Interviewer: The target is a DNA-binding helix-turn-helix protein from Bacteroidales, possibly just one domain of it: MGQKKEHSNLIKEHLKKRGITQTWLAKELGMSFSITNAYVCNRKQPNLVTIFKVADLLGVSPKELVI

The starting binder is a 118-residue nanobody, numbered sequentially along its chain: QVQLVESGGGLVQAGGSLRLSCAASRSIPGIDAMGWYRQAPGKQRELVADISDDGYTYYADSVKGRFTIARDNAKNTAYLQMNSLKPEDTAVYYCNAELLGGGQVDLWGQGTQVTVSS

Computed backbone of the complex, before any changes:
């Protein structure tokens, strides 16, 4: 699908900037790869708890992960 | 309380096939992903395969080309077709379902034993 939402996340950009794989992120989040991929590719949007976990893992403010 | 129920495990000779099934004990809305993990004695639990509600699949390198995951979203059921089984595939296989944004609420099955004899 790939339909853009009015609200998008910047997780892919932050992973690319840091050279971090989606496989690593999925493992650290304790989540399936398939759902992690959906978040990174903006097919689905993570909830606030997941955004905070990603922000913590990447060492950024949660505000940097949302538009 | 909702439980995942695995079935289809058993004893099979190397080169054989098994089909695992996993179903929720009652209807659950909003399952984002279902997957299979396995744990052999003395080893850590490892992801084997998972599938999202939109059909995206992932396989561990050790099972690619041999295992196929599928799901029936209407029945909240996942299937793992395991072909060309090897003794190294011997493990307890656990079904997992992810709810509410993946990882916030997880359901796990009790496990089904798969034993592959040489």
């Amino acid at each position: 699908m790939g339909q853009k939402k009015e609200h998008s996340n910047l997780i892919k950009e932050h992973l690319k900037k840091r050279g971090i794989t989606q496989t690593w992120l999925a493992k650290e989040l304790g989540m399936s790869f398939s759902i992690t991929n959906a978040y990174v590719c903006n097919r689905k949007q993570p909830n606030l708890v997941t955004i905070f976990k990603v922000a913590d893992l990447l060492g950024v403010s949660p505000k940097e992960l949302v538009i | 309380q909702v439980q995942l129920v695995e079935s289809g495990g058993g004893l099979v000779q190397a080169g054989g096939s098994l089909r695992l099934s996993c179903a929720a004990s009652r209807s659950i809305p909003g399952i984002d992903a279902m997957g299979w993990y396995r744990q052999a004695p003395g080893k850590q639990r490892e992801l084997v395969a998972d599938i999202s509600d939109d059909g995206y699949t992932y396989y561990a390198d050790s099972v690619k080309g041999r295992f196929t995951i599928a799901r029936d979203n209407a029945k909240n059921t996942a299937y793992l077709q395991m072909n060309s089984l090897k003794p190294e595939d011997t493990a307890v296989y656990y079904c997992n379902a992810e709810l509410l944004g993946g990882g916030q609420v997880d359901l796990w099955g009790q496990g089904t034993q798969v034993t592959v004899s040489s």

Where is the site?

Designer: It covers target residues L29, F33, S34, I35, N37, A38 and Y39 in helices, and G30, M31, S32, R43, K44 and N47 in loops. All structures and outcomes here are computed, not measured. The starting nanobody, our first parent, has no reliable placement on the target.

Interviewer: What does D54Y/Y58F/G101F do?

Designer: It changes two CDR2 residues and one in CDR3, none with known contacts. The variant is expected to be a weaker binder. It still cannot be placed, so contacts offer no explanation.

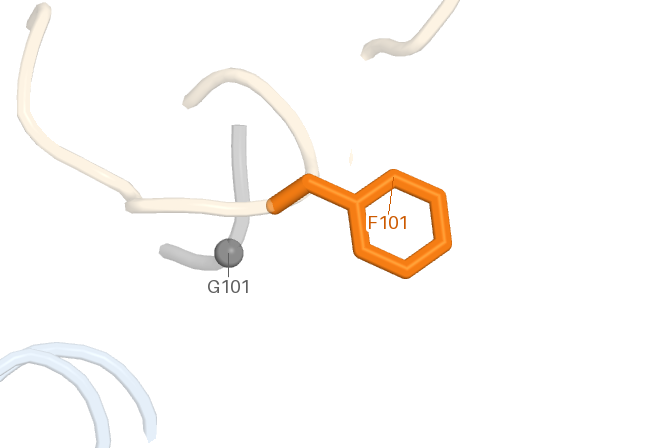
G101F, with the old binder laid onto the new pose and no target residue close enough to draw; close-ups show old side chains gray, new ones orange and target residues blue. Here and below, any dashes link polar atoms that lie close in one sampled model; the text follows the consensus of the predictions, so the two can differ.

Interviewer: And A33V, in CDR1?

Designer: The alanine has no established partner. With valine, a weaker binder is expected. The pose stays uncertain, leaving the cause open.

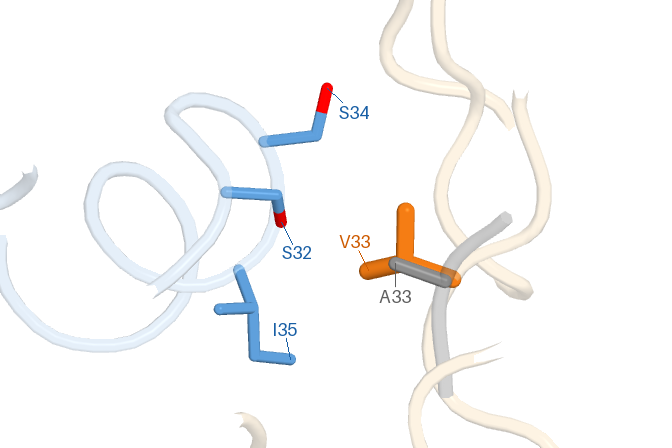
A33V with target S32, S34 and I35.

Interviewer: What about G101K?

Designer: This replaces the CDR3 glycine, again without known contacts. The variant is expected to be a much stronger binder and becomes the parent. A credible pose appears, yet the lysine makes no consistent contact with the target. It might influence the loop's shape, but the contacts don't explain the gain.

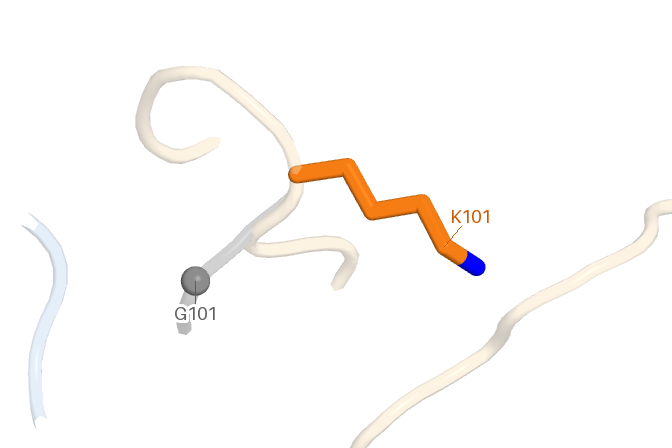
G101K, with the old binder laid onto the new pose and no target residue close enough to draw.

Interviewer: What does S52A/L100V/Q104L change?

Designer: In CDR2, S52 rests against target S34, with a backbone hydrogen bond to it. In CDR3, L100 lies against target M31 and I35 and hydrogen-bonds to N47 through its backbone, while Q104 bonds to the backbone of target G30. We expect a much weaker binder. The pose becomes unreliable, and no single edit can be blamed.

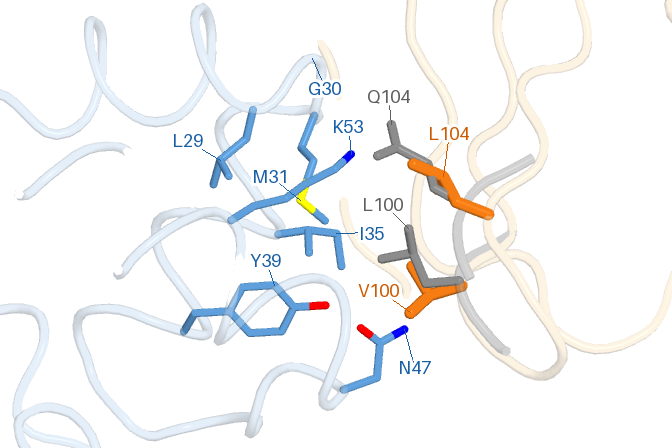
Q104L and L100V laid onto the parent's pose, with target residues including G30, M31, I35 and N47.

Interviewer: How does Y56W/L100I/G103R fare?

Designer: Besides L100, it alters Y56, whose CDR2 ring touches target F33, S34, N37 and R43, and G103, whose backbone bonds to target N47. This variant is expected to bind much more weakly, and it has no dependable pose. Larger or differently branched side chains may fit poorly, though their effects can't be separated.

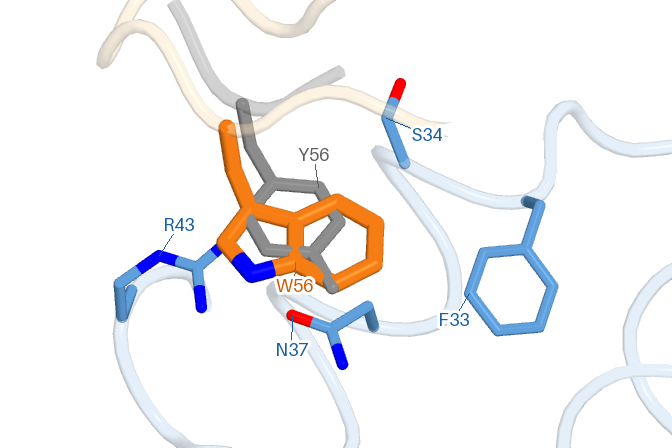
Y56W with target F33, S34, N37 and R43.

Interviewer: And A33G/D53A/E98F?

Designer: A33 touches target I35, and D53 in CDR2 forms a salt bridge with target K44. E98 in CDR3 meets target M31 and hydrogen-bonds to S32, including its backbone. A much weaker binder is expected, with no settled placement. Removing the salt bridge and those hydrogen bonds together could account for it.

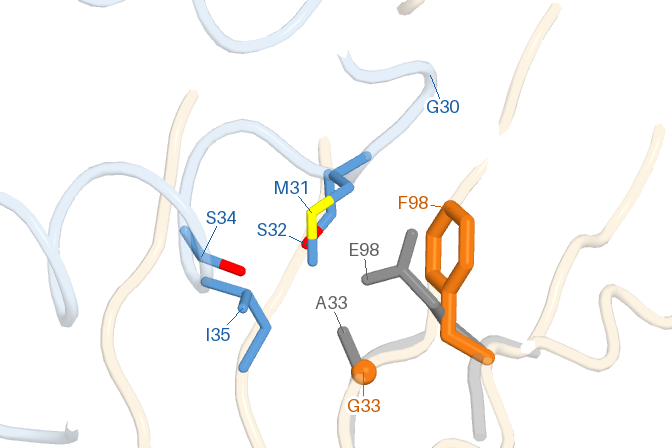
E98F and A33G laid onto the parent's pose, with target G30, M31, S32, S34 and I35.

Interviewer: What happens with A33S/Y58N/E98Q?

Designer: A33 and E98 have those same contacts, and Y58 in CDR2 leans on target F33. The variant is expected to be a much stronger binder, so these edits join G101K in the parent.

Binder S33 now hydrogen-bonds to target S32, and N58 still touches target F33. Q98 keeps the M31 contact and bonds to the backbones of target G30 and S32. Elsewhere, binder D32 gains a salt bridge to target K44, D53 packs against that lysine, and S52 reaches target I35. Binder D50 loses target F33, and G103 loses its bond to N47.

Unlike glutamate, glutamine can donate hydrogen bonds as well as accept them, which may suit exposed backbone, but the credit belongs to the three edits together.

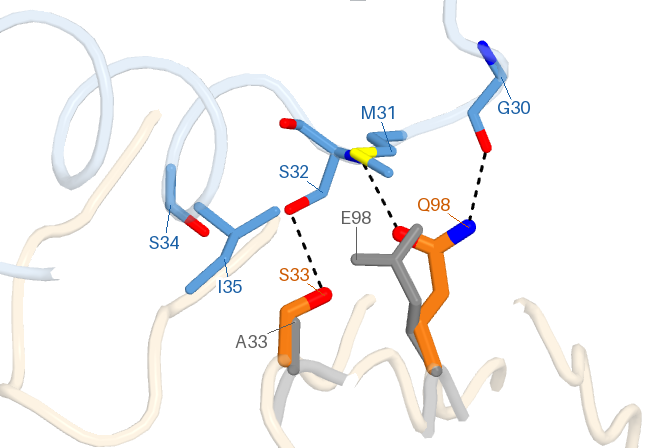
E98Q and A33S with target G30, M31, S32, S34 and I35.

Interviewer: What about L100V alone?

Designer: The leucine still lies against target M31 and I35, with its backbone bonded to N47. Valine is expected to give a much weaker binder. It touches both hydrophobic residues, but the N47 bond goes, as does the packing of binder S52 against I35 and D53 against K44. Leucine's extra reach probably helps seat the interface.

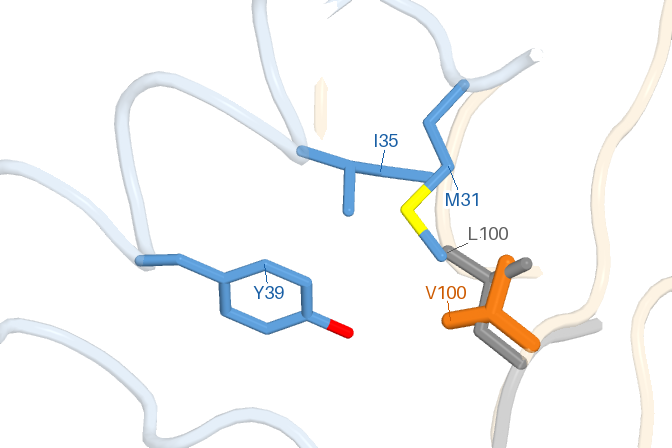
L100V with target M31, I35 and Y39.

Interviewer: And Q98W?

Designer: The glutamine touches target M31 and bonds to the G30 and S32 backbones. With tryptophan, we expect a much weaker binder, and the pose is no longer trustworthy. A bulky ring probably cannot reproduce the amide's bonding.

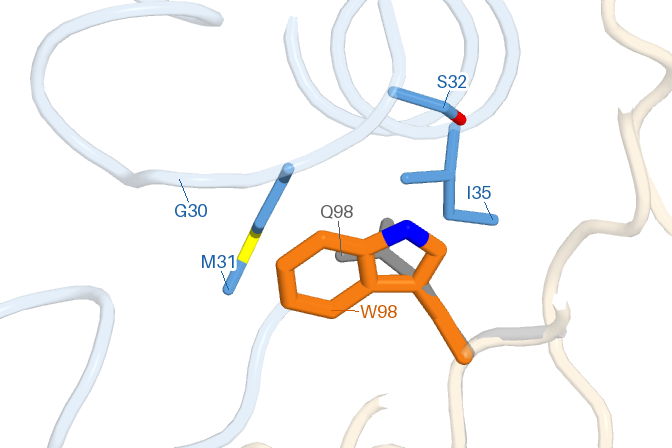
Q98W laid onto the parent's pose, with target G30, M31, S32 and I35.

Interviewer: How does S52A/T57S/L100V compare?

Designer: S52 touches target S34 and I35, T57 in CDR2 has no regular partner, and L100 meets target M31, I35 and N47. The variant is expected to be a much weaker binder. A52 and V100 keep their backbone bonds but both lose I35, and D53 stops packing against target K44. S57 remains unengaged. Given its effect alone, L100V may be explanation enough.

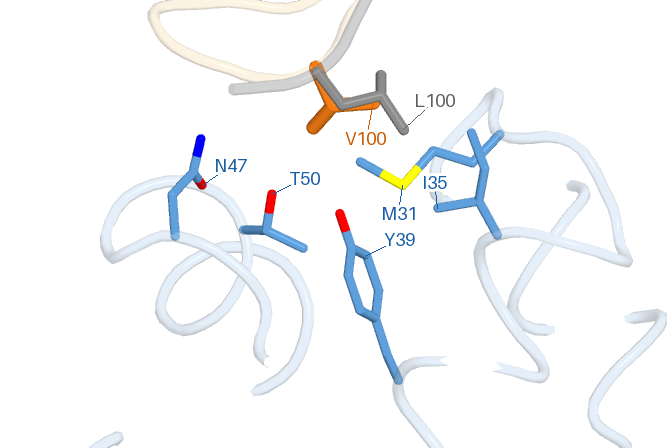
L100V with target M31, I35, Y39, N47 and T50.

Interviewer: What does Q104L do alone?

Designer: Q104 bonds to the target's G30 backbone and touches M31. Expected binding is about the same, so the parent stays. Leucine simply rests against G30, while L100 gains target Y39 and binder K101 is no longer near the like-charged target K44. Either the hydrogen bond matters little or these shifts offset its loss.

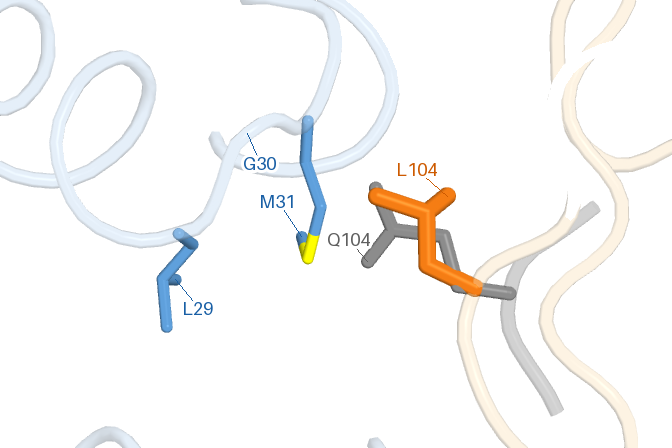
Q104L with target L29, G30 and M31.

Interviewer: And T57S alone?

Designer: The threonine makes no lasting target contact. Expected binding is essentially unchanged, and the edit isn't kept. Serine makes none either, so the missing methyl group probably has little role at the interface.

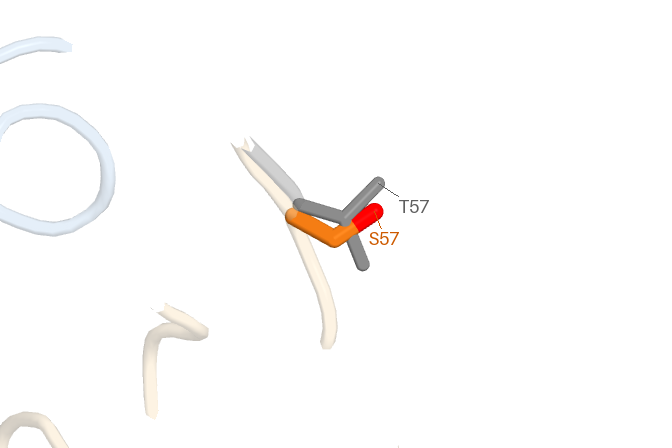
T57S, with no target residue close enough to draw.

Interviewer: What about S52A/L99I/K101A?

Designer: S52 meets target S34 and I35, L99 in CDR3 has no stable partner, and K101 sits near target K44. This is expected to be a weaker binder. A52 preserves the serine's contacts, I99 stays unengaged, and A101 just grazes target N47. L100 gains target Y39, while D53 loses its packing against K44. Removing the lysine may undo some of its earlier benefit, but that edit isn't isolated here.

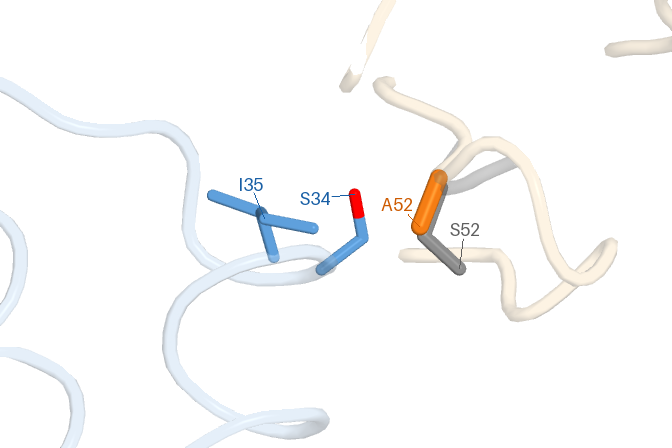
S52A with target S34 and I35.

Interviewer: And I51V/N58V/Q98L?

Designer: I51 in CDR2 only brushes target S34, N58 touches target F33, and Q98 bonds to the target's G30 and S32 backbones. A much weaker binder is expected, and its placement is uncertain. Leucine's side chain cannot make those bonds, a plausible cause, though the other edits may contribute.

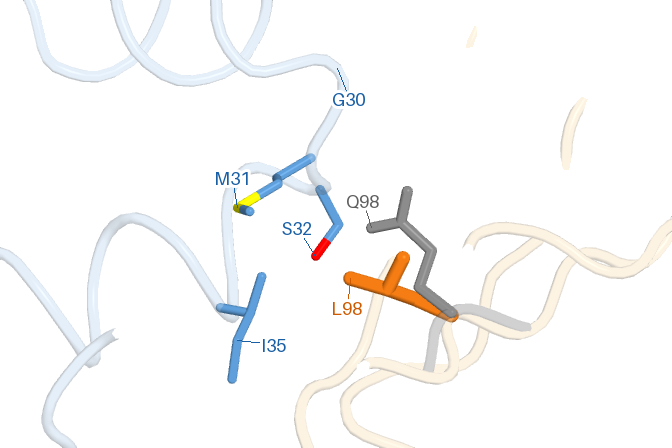
Q98L laid onto the parent's pose, with target G30, M31, S32 and I35.

Interviewer: What does D54S/N58L/L100K replace?

Designer: D54 forms a salt bridge with target R43, N58 meets target F33, and L100 covers target M31 and I35. The variant is expected to be a much weaker binder, with no convincing pose. It removes a charge pair and brings a charge to a hydrophobic patch, and either could be costly.

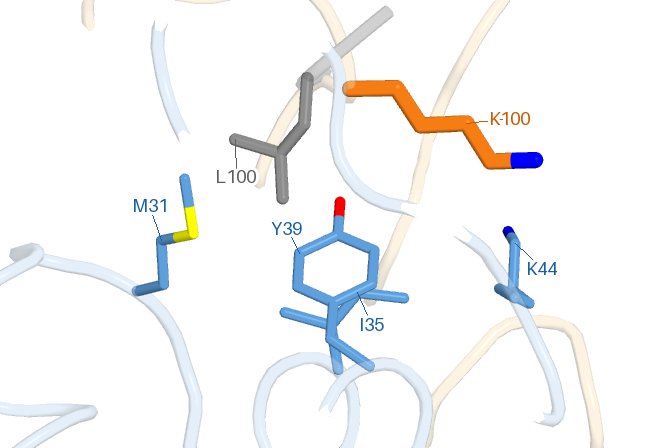
L100K laid onto the parent's pose, with target M31, I35, Y39 and K44.

Interviewer: How about D32V/S33Q/D50S?

Designer: In CDR1, binder D32 touches target I35 and pairs with K44, while binder S33 bonds to target S32. D50 in CDR2 touches target S32 and hydrogen-bonds to S34, including its backbone. We expect a much weaker binder, and it can't be placed reliably. The edits probably disrupt this polar network, in shares we can't assign.

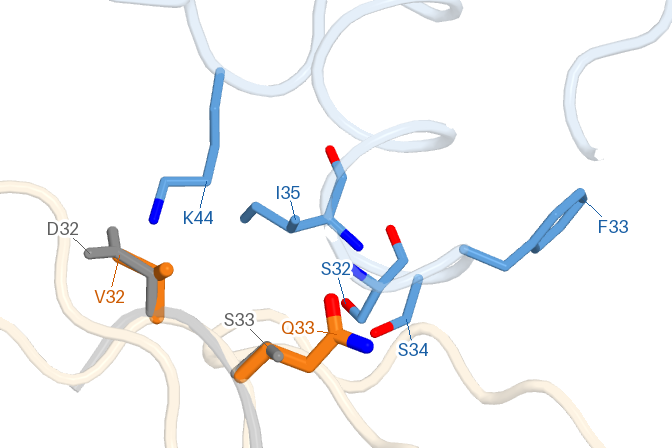
S33Q and D32V laid onto the parent's pose, with target S32, F33, S34, I35 and K44.

Interviewer: And L100D?

Designer: This replaces the leucine that meets target M31, I35 and N47. Aspartate is expected to make a much weaker binder. It hydrogen-bonds to N47, and binder K101 is no longer close to target K44, but both hydrophobic contacts vanish. A short, charged side chain seems a poor substitute for that packing.

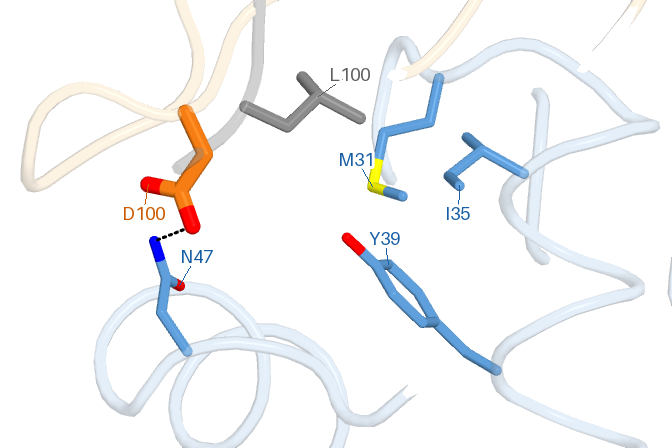
L100D with target M31, I35, Y39 and N47.

Interviewer: What does D54N do?

Designer: It swaps the aspartate paired with target R43 for a neutral residue of similar shape. The variant is expected to be a much weaker binder, and the pose becomes doubtful. Since size hardly changes, the negative charge is probably what matters.

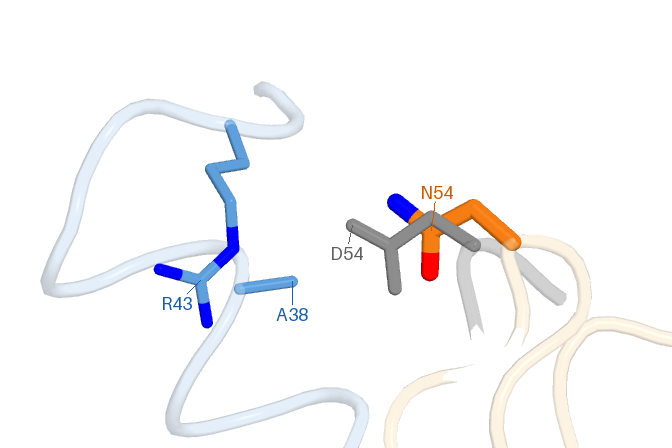
D54N with target A38 and R43.

Interviewer: Which design comes out best overall?

Designer: A33S/Y58N/E98Q/G101K, which is expected to be a much stronger binder than the start, although its predicted interface is only moderately confident. Its sequence is: QVQLVESGGGLVQAGGSLRLSCAASRSIPGIDSMGWYRQAPGKQRELVADISDDGYTNYADSVKGRFTIARDNAKNTAYLQMNSLKPEDTAVYYCNAQLLKGGQVDLWGQGTQVTVSS

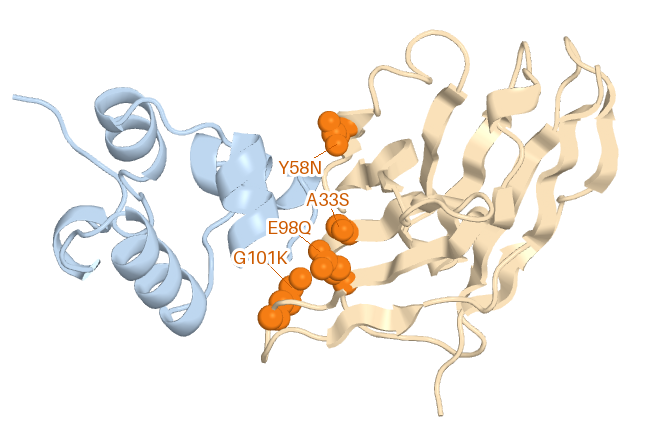
The final complex, with the target pale blue, the binder pale orange and side chains that differ from the start as orange spheres.

Interviewer: So what does this target want from a binder?

Designer: The predictions favor leucine at binder position 100 against target M31 and I35, glutamine at 98 for the target's G30 and S32 backbones, and an acid at 54 facing target R43. Single edits support each of these. Lysine at 101 is also favored, for reasons the contacts don't reveal.

Other positions are tested only in combination. Binder D32 and D53 pair with target K44, D50 and the backbone of S52 bond to target S34, and Y56 lies across target F33, S34, N37 and R43. Small polar residues at binder 33 and 58, meeting target S32 and F33 respectively, arrive with the favored Q98.

Positions 57 and 104 each tolerate the one substitution tested alone. The predictions argue against a shorter or charged side chain at 100, a bulky hydrophobic one at 98, and neutralizing the acid at 54.